A glutamate on a loop of the target, a prophage protein, sits right where the two chains of an antibody Fv meet, within reach of both. Other glutamates and several hydrophobic side chains fill out the site.

Target sequence: MSTIIELHVERNEEGYWTHPDYSALFGDREVISQEEFQAWERKHGLESTITLLENDGDDEIRKRYFEDGETDISEWSPSKPNGEGWFIASIHDTEEGPVCVWLREARSNGE

Starting antibody: VH: QVQLQESGPGLVKPSQTLSLTCSFSGFSVDFINASVGWIRQPSGKGLEWLAYIFWGDYIYYNPSLKSRLTISKDTSKNQVSLKITSVTAADTAVYFCARGSLYERHYWGQGTLVTVSS VL: DIQMTQSTSSLSASVGDRVTITCRASQRISNFLAWYQQKPGKAVKLLIYYANKLESGVPSRFSGSGSGTDYTLTISSLQQEDFATYFCQQKRSYPRTFGQGTKLEIK

This is the structural model for those sequences.
């Protein structure tokens, strides 16, 4: 069983939220290597994927963010990835715009 | 410490393909929550973003140049490459690679001059 | 696109002077702004990120301020090595646009 559990997503007034255990991984850093992230995933028995606002949401939300410079993404409902067991780890801003990070229990080898 | 170094041909003839390589030292080319990509500066002009790779597989190209650009990474060599097809004199510039994120430092290479001349 | 304007293209100053360089965005950018220094033949050097955070290894005479659409880079006591071109860049939205640059020259 993962030591990282799903929590109620309580987005702030602009629509952002980060799971405390995901936030603890980064500490004071914004950027970590893929190797460090994968080691964290293995430690907790997790796998991940992301949804980008640029590739998700309706045209109005994308235009407001990318063309008008609006930071409020509260109307964005990130699309859940295919498969079962996905929960949100973070909805946060990046140089590429907002991202939703999804986690779930990793499947064992040989599944 | 993170360092980036560009490598390029120096001189390219019109209509050929320009190939550039950025080598990382002190950190992996493969990040999460950040991007790595290419910027150019024509002589006496401003800076222009060309392409970047974000969080594994996401790629962005400057729309005005998109049809001519290809960016890729090679994690085994710790490198990012850019190709620009069908070059003209307008592609003469200093080319920089850079790694950045929204709230943290950006790291830039020293730049490599590429001249497009017959 | 967000246009970044540095209204002064060239500034003349003497060693020891206090220098202020300004940058204006065509829309609000929520402090997603960086300042860079560029010398001929040298790498672009980050000075300030997130409008007012000093990059590691950058002398404390450099500072950034501003909010909304109006941002400034200040050099409190100009040194010989500070004569360079200074660019701002917004990181709020794509494309990530740059100001035209302000060249700081010796008086």
């Amino acid at each position: 069983m993962s030591t990282i559990i799903e929590l109620h997503v309580e987005r702030n007034e602009e629509g952002y939220w980060t799971h405390p255990d995901y936030s603890a991984l980064f500490g004071d850093r914004e950027v970590i290597s893929q190797e460090e992230f994968q080691a964290w995933e293995r430690k907790h028995g997790l796998e991940s994927t992301i949804t980008l606002l640029e590739n998700d949401g309706d045209d109005e939300i994308r235009k407001r963010y990318f063309e008008d410079g609006e930071t409020d993404i509260s109307e964005w409902s990130p699309s859940k990835p295919n498969g079962e067991g996905w929960f949100i780890a973070s909805i946060h801003d990046t140089e590429e715009g907002p991202v939703c990070v999804w986690l779930r229990e990793a499947r064992s080898n040989g599944e | 410490q993170v360092q980036l170094q560009e490598s390029g041909p120096g001189l390219v003839k019109p209509s050929q393909t320009l190939s550039l390589t950025c080598s990382f030292s002190g950190f992996s080319v493969d990040f999460i929550n950040a991007s790595v990509g290419w910027i150019r500066q024509p002589s006496g002009k401003g800076l222009e973003w060309l392409a970047y790779i974000f969080w594994g597989d996401y790629i962005y190209y400057n729309p005005s140049l998109k049809s001519r650009l290809t960016i890729s990474k090679d994690t085994s060599k710790n490198q990012v490459s850019l190709k620009i097809t069908s070059v003209t004199a307008a592609d003469t510039a200093v080319y920089f690679c850079a790694r950045g994120s929204l709230y943290e430092r950006h790291y830039w290479g020293q730049g490599t001059l590429v001249t497009v001349s017959s | 696109d967000i246009q970044m304007t540095q209204s002064t293209s060239s500034l003349s100053a003497s060693v020891g002077d206090r220098v202020t360089i300004t940058c204006r965005a065509s829309q609000r950018i929520s402090n997603f702004l960086a300042w860079y220094q560029q010398k001929p033949g040298k790498a672009v050097k980050l000075l300030i990120y997130y409008a007012n955070k000093l990059e590691s290894g950058v002398p404390s005479r450099f500072s950034g301020s501003g909010s909304g659409t109006d941002y400034t880079l200040t050099i409190s006591s100009l040194q010989q090595e500070d004569f360079a071109t200074y660019f701002c860049q917004q990181k709020r939205s794509y494309p990530r646009t740059f100001g035209q640059g302000t060249k700081l020259e010796i008086k």

Antibody residues are marked HC (heavy chain) or LC (light chain), and unmarked residues belong to the target. Numbering runs sequentially along each chain, not by an antibody scheme. Every structure and every effect on binding here comes from computation, not experiment. Each step modifies the running best, initially the starting antibody.

Should HC Y60R be considered a predicted gain-of-binding variant?

Result: Yes, it gains binding in the model. The CDR-H2 tyrosine only grazes E54, whereas arginine forms salt bridges with E54 and E96. A long, positive side chain plausibly suits this acidic pair. LC R96 also picks up a salt bridge with E95. The substitution is carried forward.

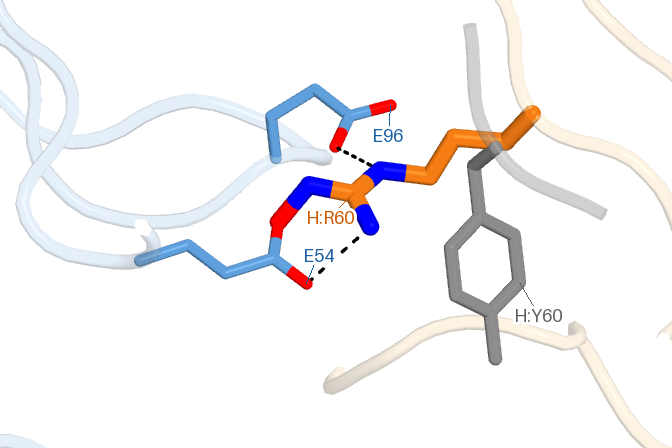
HC Y60R, with the old side chain in gray, the new one in orange, and target E54 and E96 in blue. Throughout, dashed lines are the polar contacts of just the one model drawn; some don't hold up in repeat predictions, and the text doesn't count them.

Does LC S93R bring about stronger predicted binding than that of the running best?

Result: No, computed binding is about level. The CDR-L3 serine brushes F66, and arginine merely brushes E67. The added charge finds no firm partner, and serine stays.

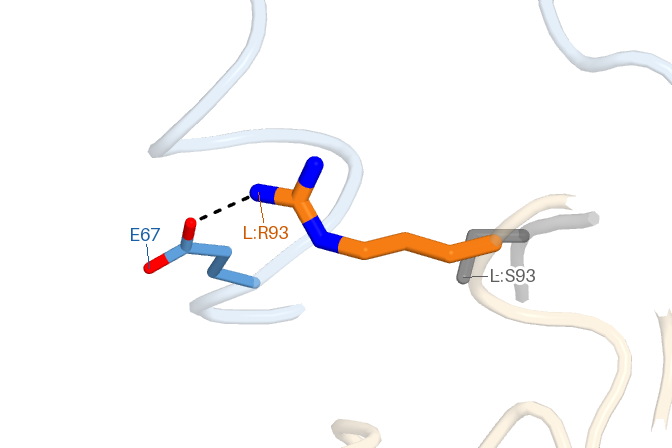
LC S93R near target E67, with the old binder laid onto the new pose.

Is the antibody expected to be a worse binder after HC G100H?

Result: No, it is predicted to bind about the same. Histidine in CDR-H3 rests against E95, which glycine hardly reaches. There seems to be room for a side chain but little reward for it, so the running best is unchanged.

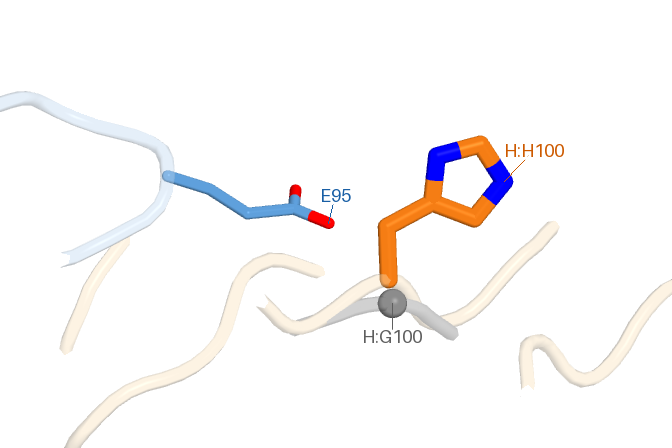
HC G100H beside target E95.

Should HC R60S count as a gain-of-binding variant in the model?

Result: No, it loses a great deal of predicted binding. Serine cannot replace the salt bridges to E54 and E96, and the antibody can no longer be placed reliably on the target. Since the original tyrosine is also uncharged, lost bulk may matter along with lost charge. Arginine stays.

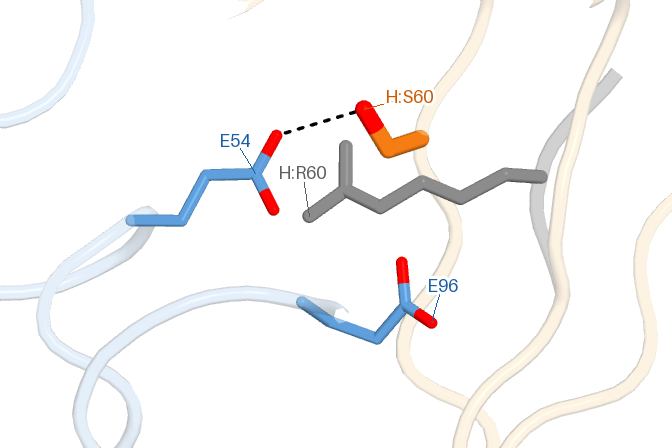
HC R60S with target E54 and E96.

Does HC W55F strengthen modelled binding over the running best?

Result: No, predicted binding weakens sharply. The CDR-H2 tryptophan lies against I50 and V101 on the target's strands, while phenylalanine keeps only I50. The smaller ring probably cannot span this hydrophobic patch, and tryptophan is retained.

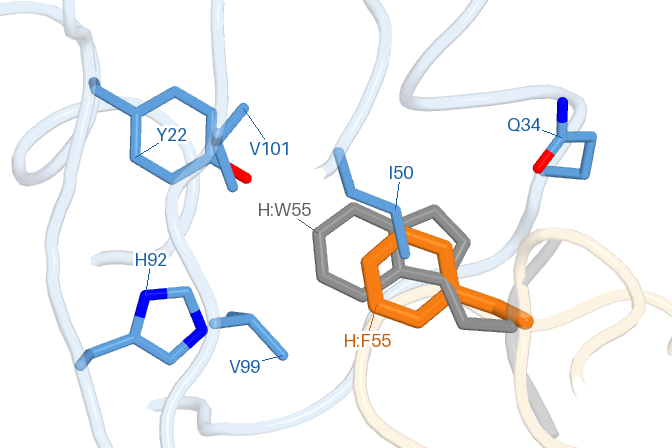
HC W55F among target residues including I50, H92, V99 and V101.

Is the antibody a worse predicted binder after HC F31Y, HC Y103M and LC S30T?

Result: Yes, it is computed to bind far worse. HC Y31 settles against V31, where phenylalanine made only light contact, and HC M103 preserves the tyrosine's contacts with E30. LC T30 trades a hydrogen bond to the G69 backbone for packing against T71. Elsewhere, HC F27 leaves V31 and I32. These modest changes do not clearly explain so large a drop, and the whole set is discarded.

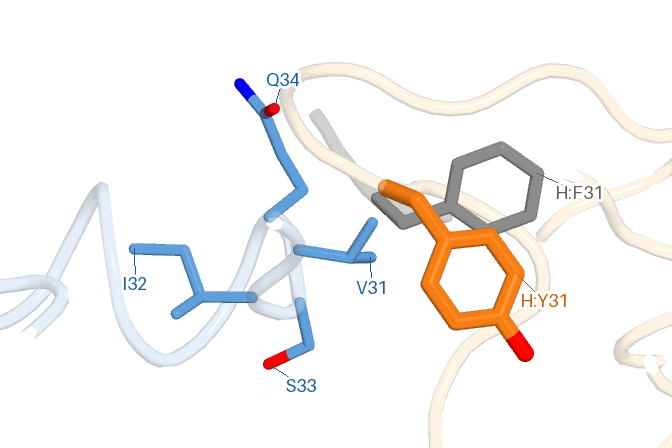
HC F31Y beside target V31, I32, S33 and Q34.

Should HC D30R, HC S35K and LC Y94F together be considered a predicted gain?

Result: No, the model shows a large loss of binding. HC R30 keeps the backbone hydrogen bond with Q34 but not the packing. HC K35 exchanges a hydrogen bond to E95 for salt bridges with E54 and E96, while LC F94 loses the tyrosine's hold on E95 and E96. The pose shifts, and CDR-H1 sheds hydrophobic contacts, which the new bridges apparently cannot offset. None of the three is kept.

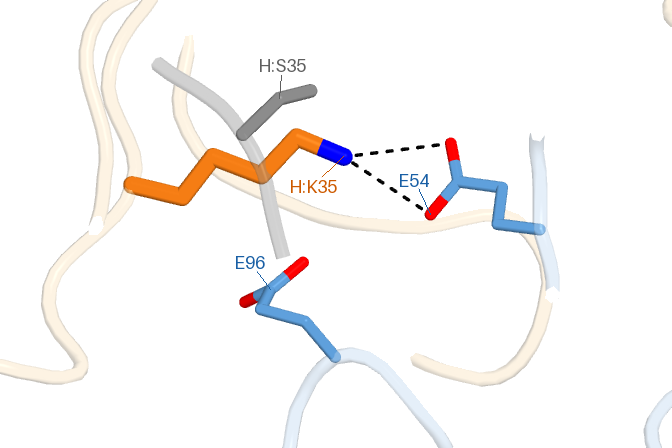
HC S35K with target E54 and E96, the old binder laid onto the new pose.

Do HC S28P, HC F31L and LC S93R bring about stronger computed binding?

Result: Yes, stronger binding is predicted. Glancing contacts become closer ones: in CDR-H1, HC P28 rests on S33 and HC L31 on V31, while LC R93 lies against F66 and hydrogen-bonds to its backbone. LC S93R was neutral alone, which suggests a role for the heavy-chain pair or for the combination, but no single substitution can claim the gain. All three join the running best.

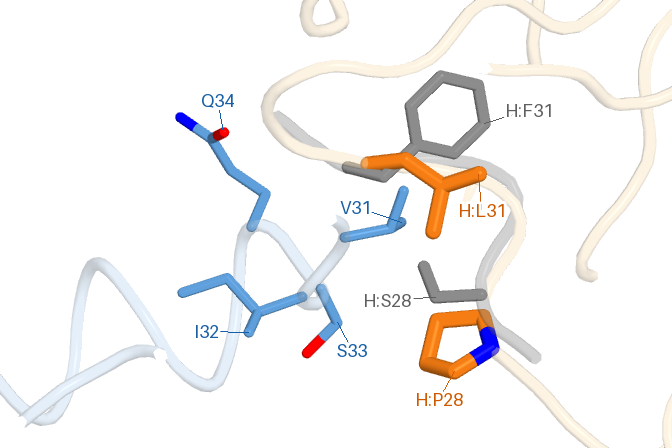
HC F31L and HC S28P along target V31, I32, S33 and Q34.

Does LC R96K leave a worse binder than the running best in the model?

Result: No, predicted binding is much the same. The CDR-L3 arginine forms salt bridges with E95 and E96, whereas lysine only leans on E95. HC S35 regains a hydrogen bond to E95, perhaps compensating. Arginine remains.

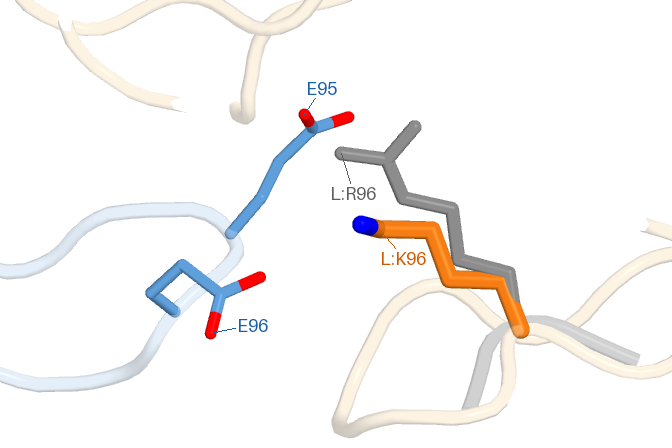
LC R96K with target E95 and E96.

Should HC Y52N be called a predicted gain-of-binding variant?

Result: No, its computed effect is neutral. The CDR-H2 tyrosine touches and hydrogen-bonds to E96, while asparagine makes no lasting contact. LC Y94 takes up similar contacts with E96, which may cover the loss. The substitution is not adopted.

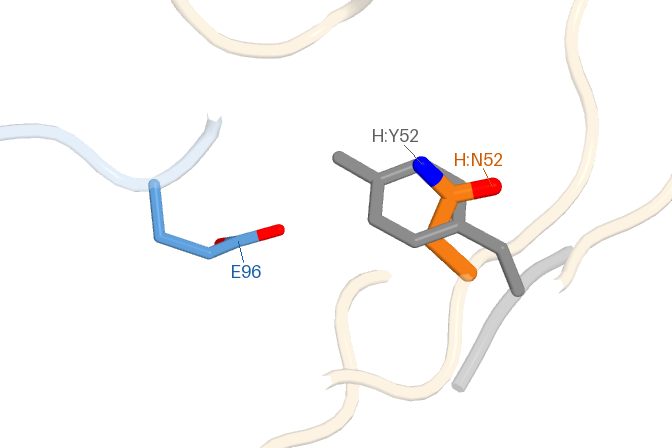
HC Y52N near target E96.

Do HC D30Y, HC L102D and LC R92W yield stronger modelled binding?

Result: No, predicted binding weakens. HC Y30 retains the backbone bond to Q34 without the packing. LC W92 spreads over Y65, F66 and G69 but lacks arginine's hydrogen bond to Y65. In CDR-H3, HC D102 gives up leucine's packing along D93, T94 and E95 and brings a negative charge close to E30. Repulsion is a plausible cost, though it is not tested alone. The set is dropped.

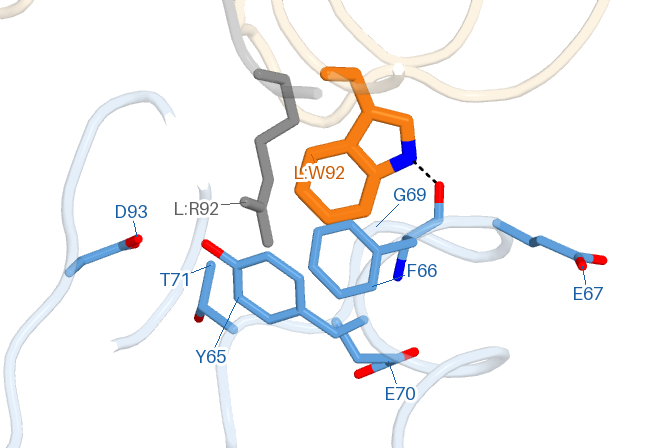
LC R92W among target residues including Y65, F66 and G69.

Is the antibody predicted to be a worse binder after HC I32T?

Result: Yes, it binds far worse in the model. The CDR-H1 isoleucine nestles among target F26, I32, Q34 and F37. Threonine preserves the backbone pairing with target I32 and even adds a hydrogen bond, but loses F26 and Q34. This largely hydrophobic pocket appears to need the larger, nonpolar side chain, so isoleucine stays.

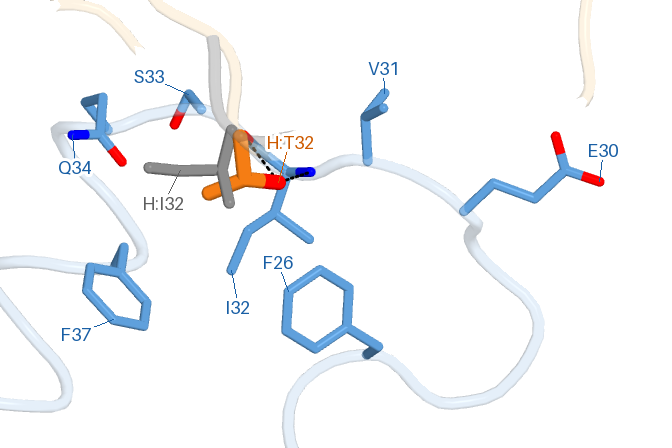
HC I32T with target residues including F26, I32, Q34 and F37.

Should HC N33D, HC L102P and LC Y94S be considered a computed gain?

Result: No, predicted binding falls steeply. HC D33 still hydrogen-bonds to H92 but no longer to the E30 backbone. HC P102, with no backbone NH to donate, also loses its bond to E30, along with leucine's contacts with D93 and T94. LC S94, like the tyrosine, scarcely meets the target. A looser grip on E30 is a likely cause, but the effects cannot be separated. The running best stands.

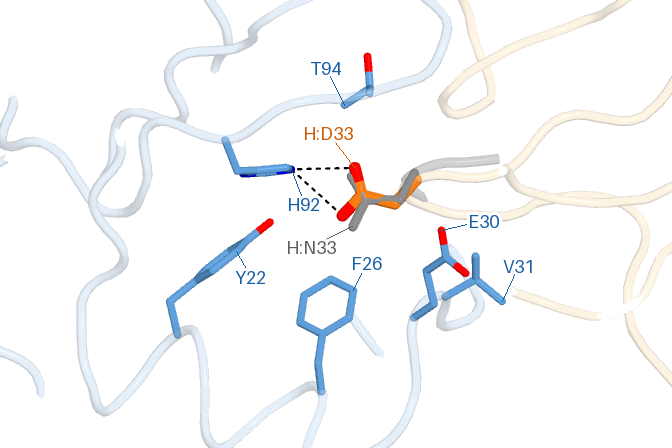
HC N33D with target residues including F26, E30 and H92.

Does LC Y94N bring about stronger predicted binding than that of the running best?

Result: Yes, the model gives stronger binding. By now this CDR-L3 tyrosine only skims E96. Asparagine hydrogen-bonds to E96, sits against E95 and pairs backbone to backbone with it. A compact amide may let the loop approach more closely. HC E104 also stops crowding the like-charged E30, which could help. The substitution is carried forward.

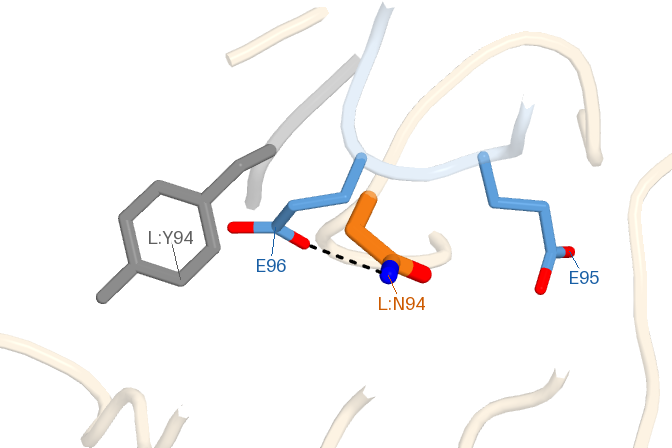
LC Y94N with target E95 and E96.

Is the antibody a worse modelled binder after HC P28A, HC N33F and LC R28M?

Result: Yes, it is expected to bind far worse. HC A28 loses proline's contact with S33. HC F33 lies against Y22, F26 and H92 but cannot make asparagine's hydrogen bonds to H92 and the E30 backbone. LC position 28 is peripheral either way. The heavy-chain losses seem the likelier cause, although neither is isolated. Nothing is kept.

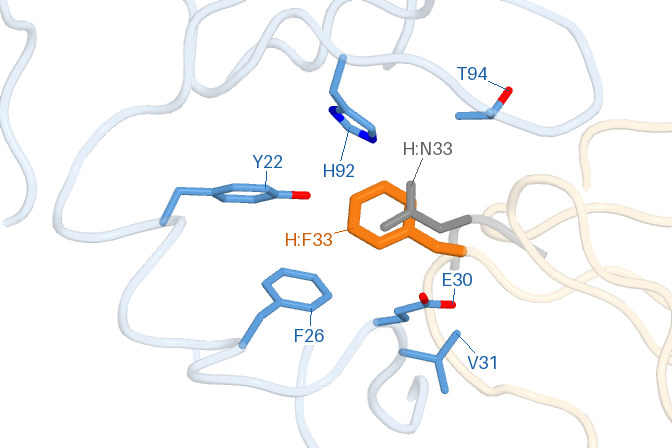
HC N33F with target residues including Y22, F26, E30 and H92.

Should HC S101R be considered a predicted gain-of-binding variant?

Result: No, computed binding drops heavily. The CDR-H3 serine tucks against E30 and hydrogen-bonds to it, whereas arginine only grazes E95, and the pose shifts. Despite the acidic surroundings, arginine is probably too large for this spot. Serine stays.

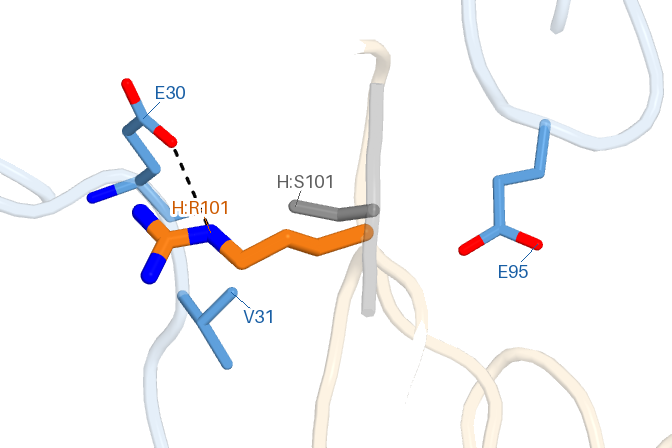
HC S101R with target E30, V31 and E95.

The best design overall carries HC S28P, HC F31L, HC Y60R, LC S93R and LC Y94N. It is predicted to bind far better than the starting antibody, with a confidently modelled interface.

Final sequence: VH: QVQLQESGPGLVKPSQTLSLTCSFSGFPVDLINASVGWIRQPSGKGLEWLAYIFWGDYIRYNPSLKSRLTISKDTSKNQVSLKITSVTAADTAVYFCARGSLYERHYWGQGTLVTVSS VL: DIQMTQSTSSLSASVGDRVTITCRASQRISNFLAWYQQKPGKAVKLLIYYANKLESGVPSRFSGSGSGTDYTLTISSLQQEDFATYFCQQKRRNPRTFGQGTKLEIK

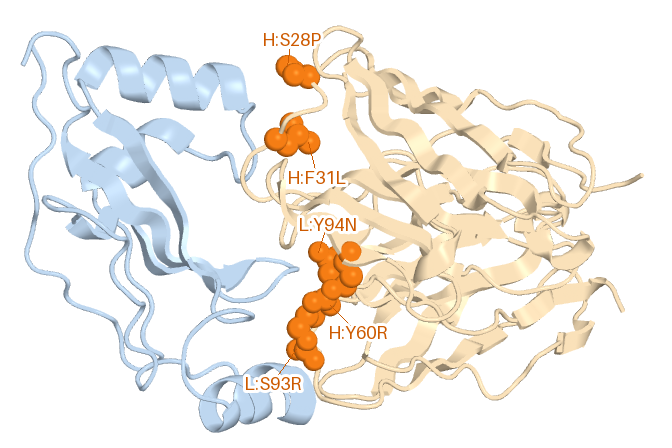
The final complex, with the target in pale blue, the binder in pale orange and side chains that differ from the start as orange spheres.

For this target, the predictions favor full-sized hydrophobic side chains on the nonpolar patches: HC I32 against F26 and F37, and HC W55 across I50 and V101. Around E30 they favor a small hydrogen-bonding residue, HC S101, and probably HC N33 and HC L102, which were changed only in groups. At E95 and E96, they prefer the compact amide of LC N94 to tyrosine.

Arginine is favored at HC position 60, near E54 and E96, although its salt bridges are not among the final model's contacts. HC P28, HC L31 and LC R93 help as a set, while HC positions 52 and 100 and LC position 96 tolerate the substitutions tried.

The models argue against shrinking the hydrophobic anchors and, less directly, against removing hydrogen bonds to E30 or placing an acid beside it. They also discourage adding positive charge simply because the site is acidic: a long, basic side chain seems to pay only where it fits without moving the rest of the interface.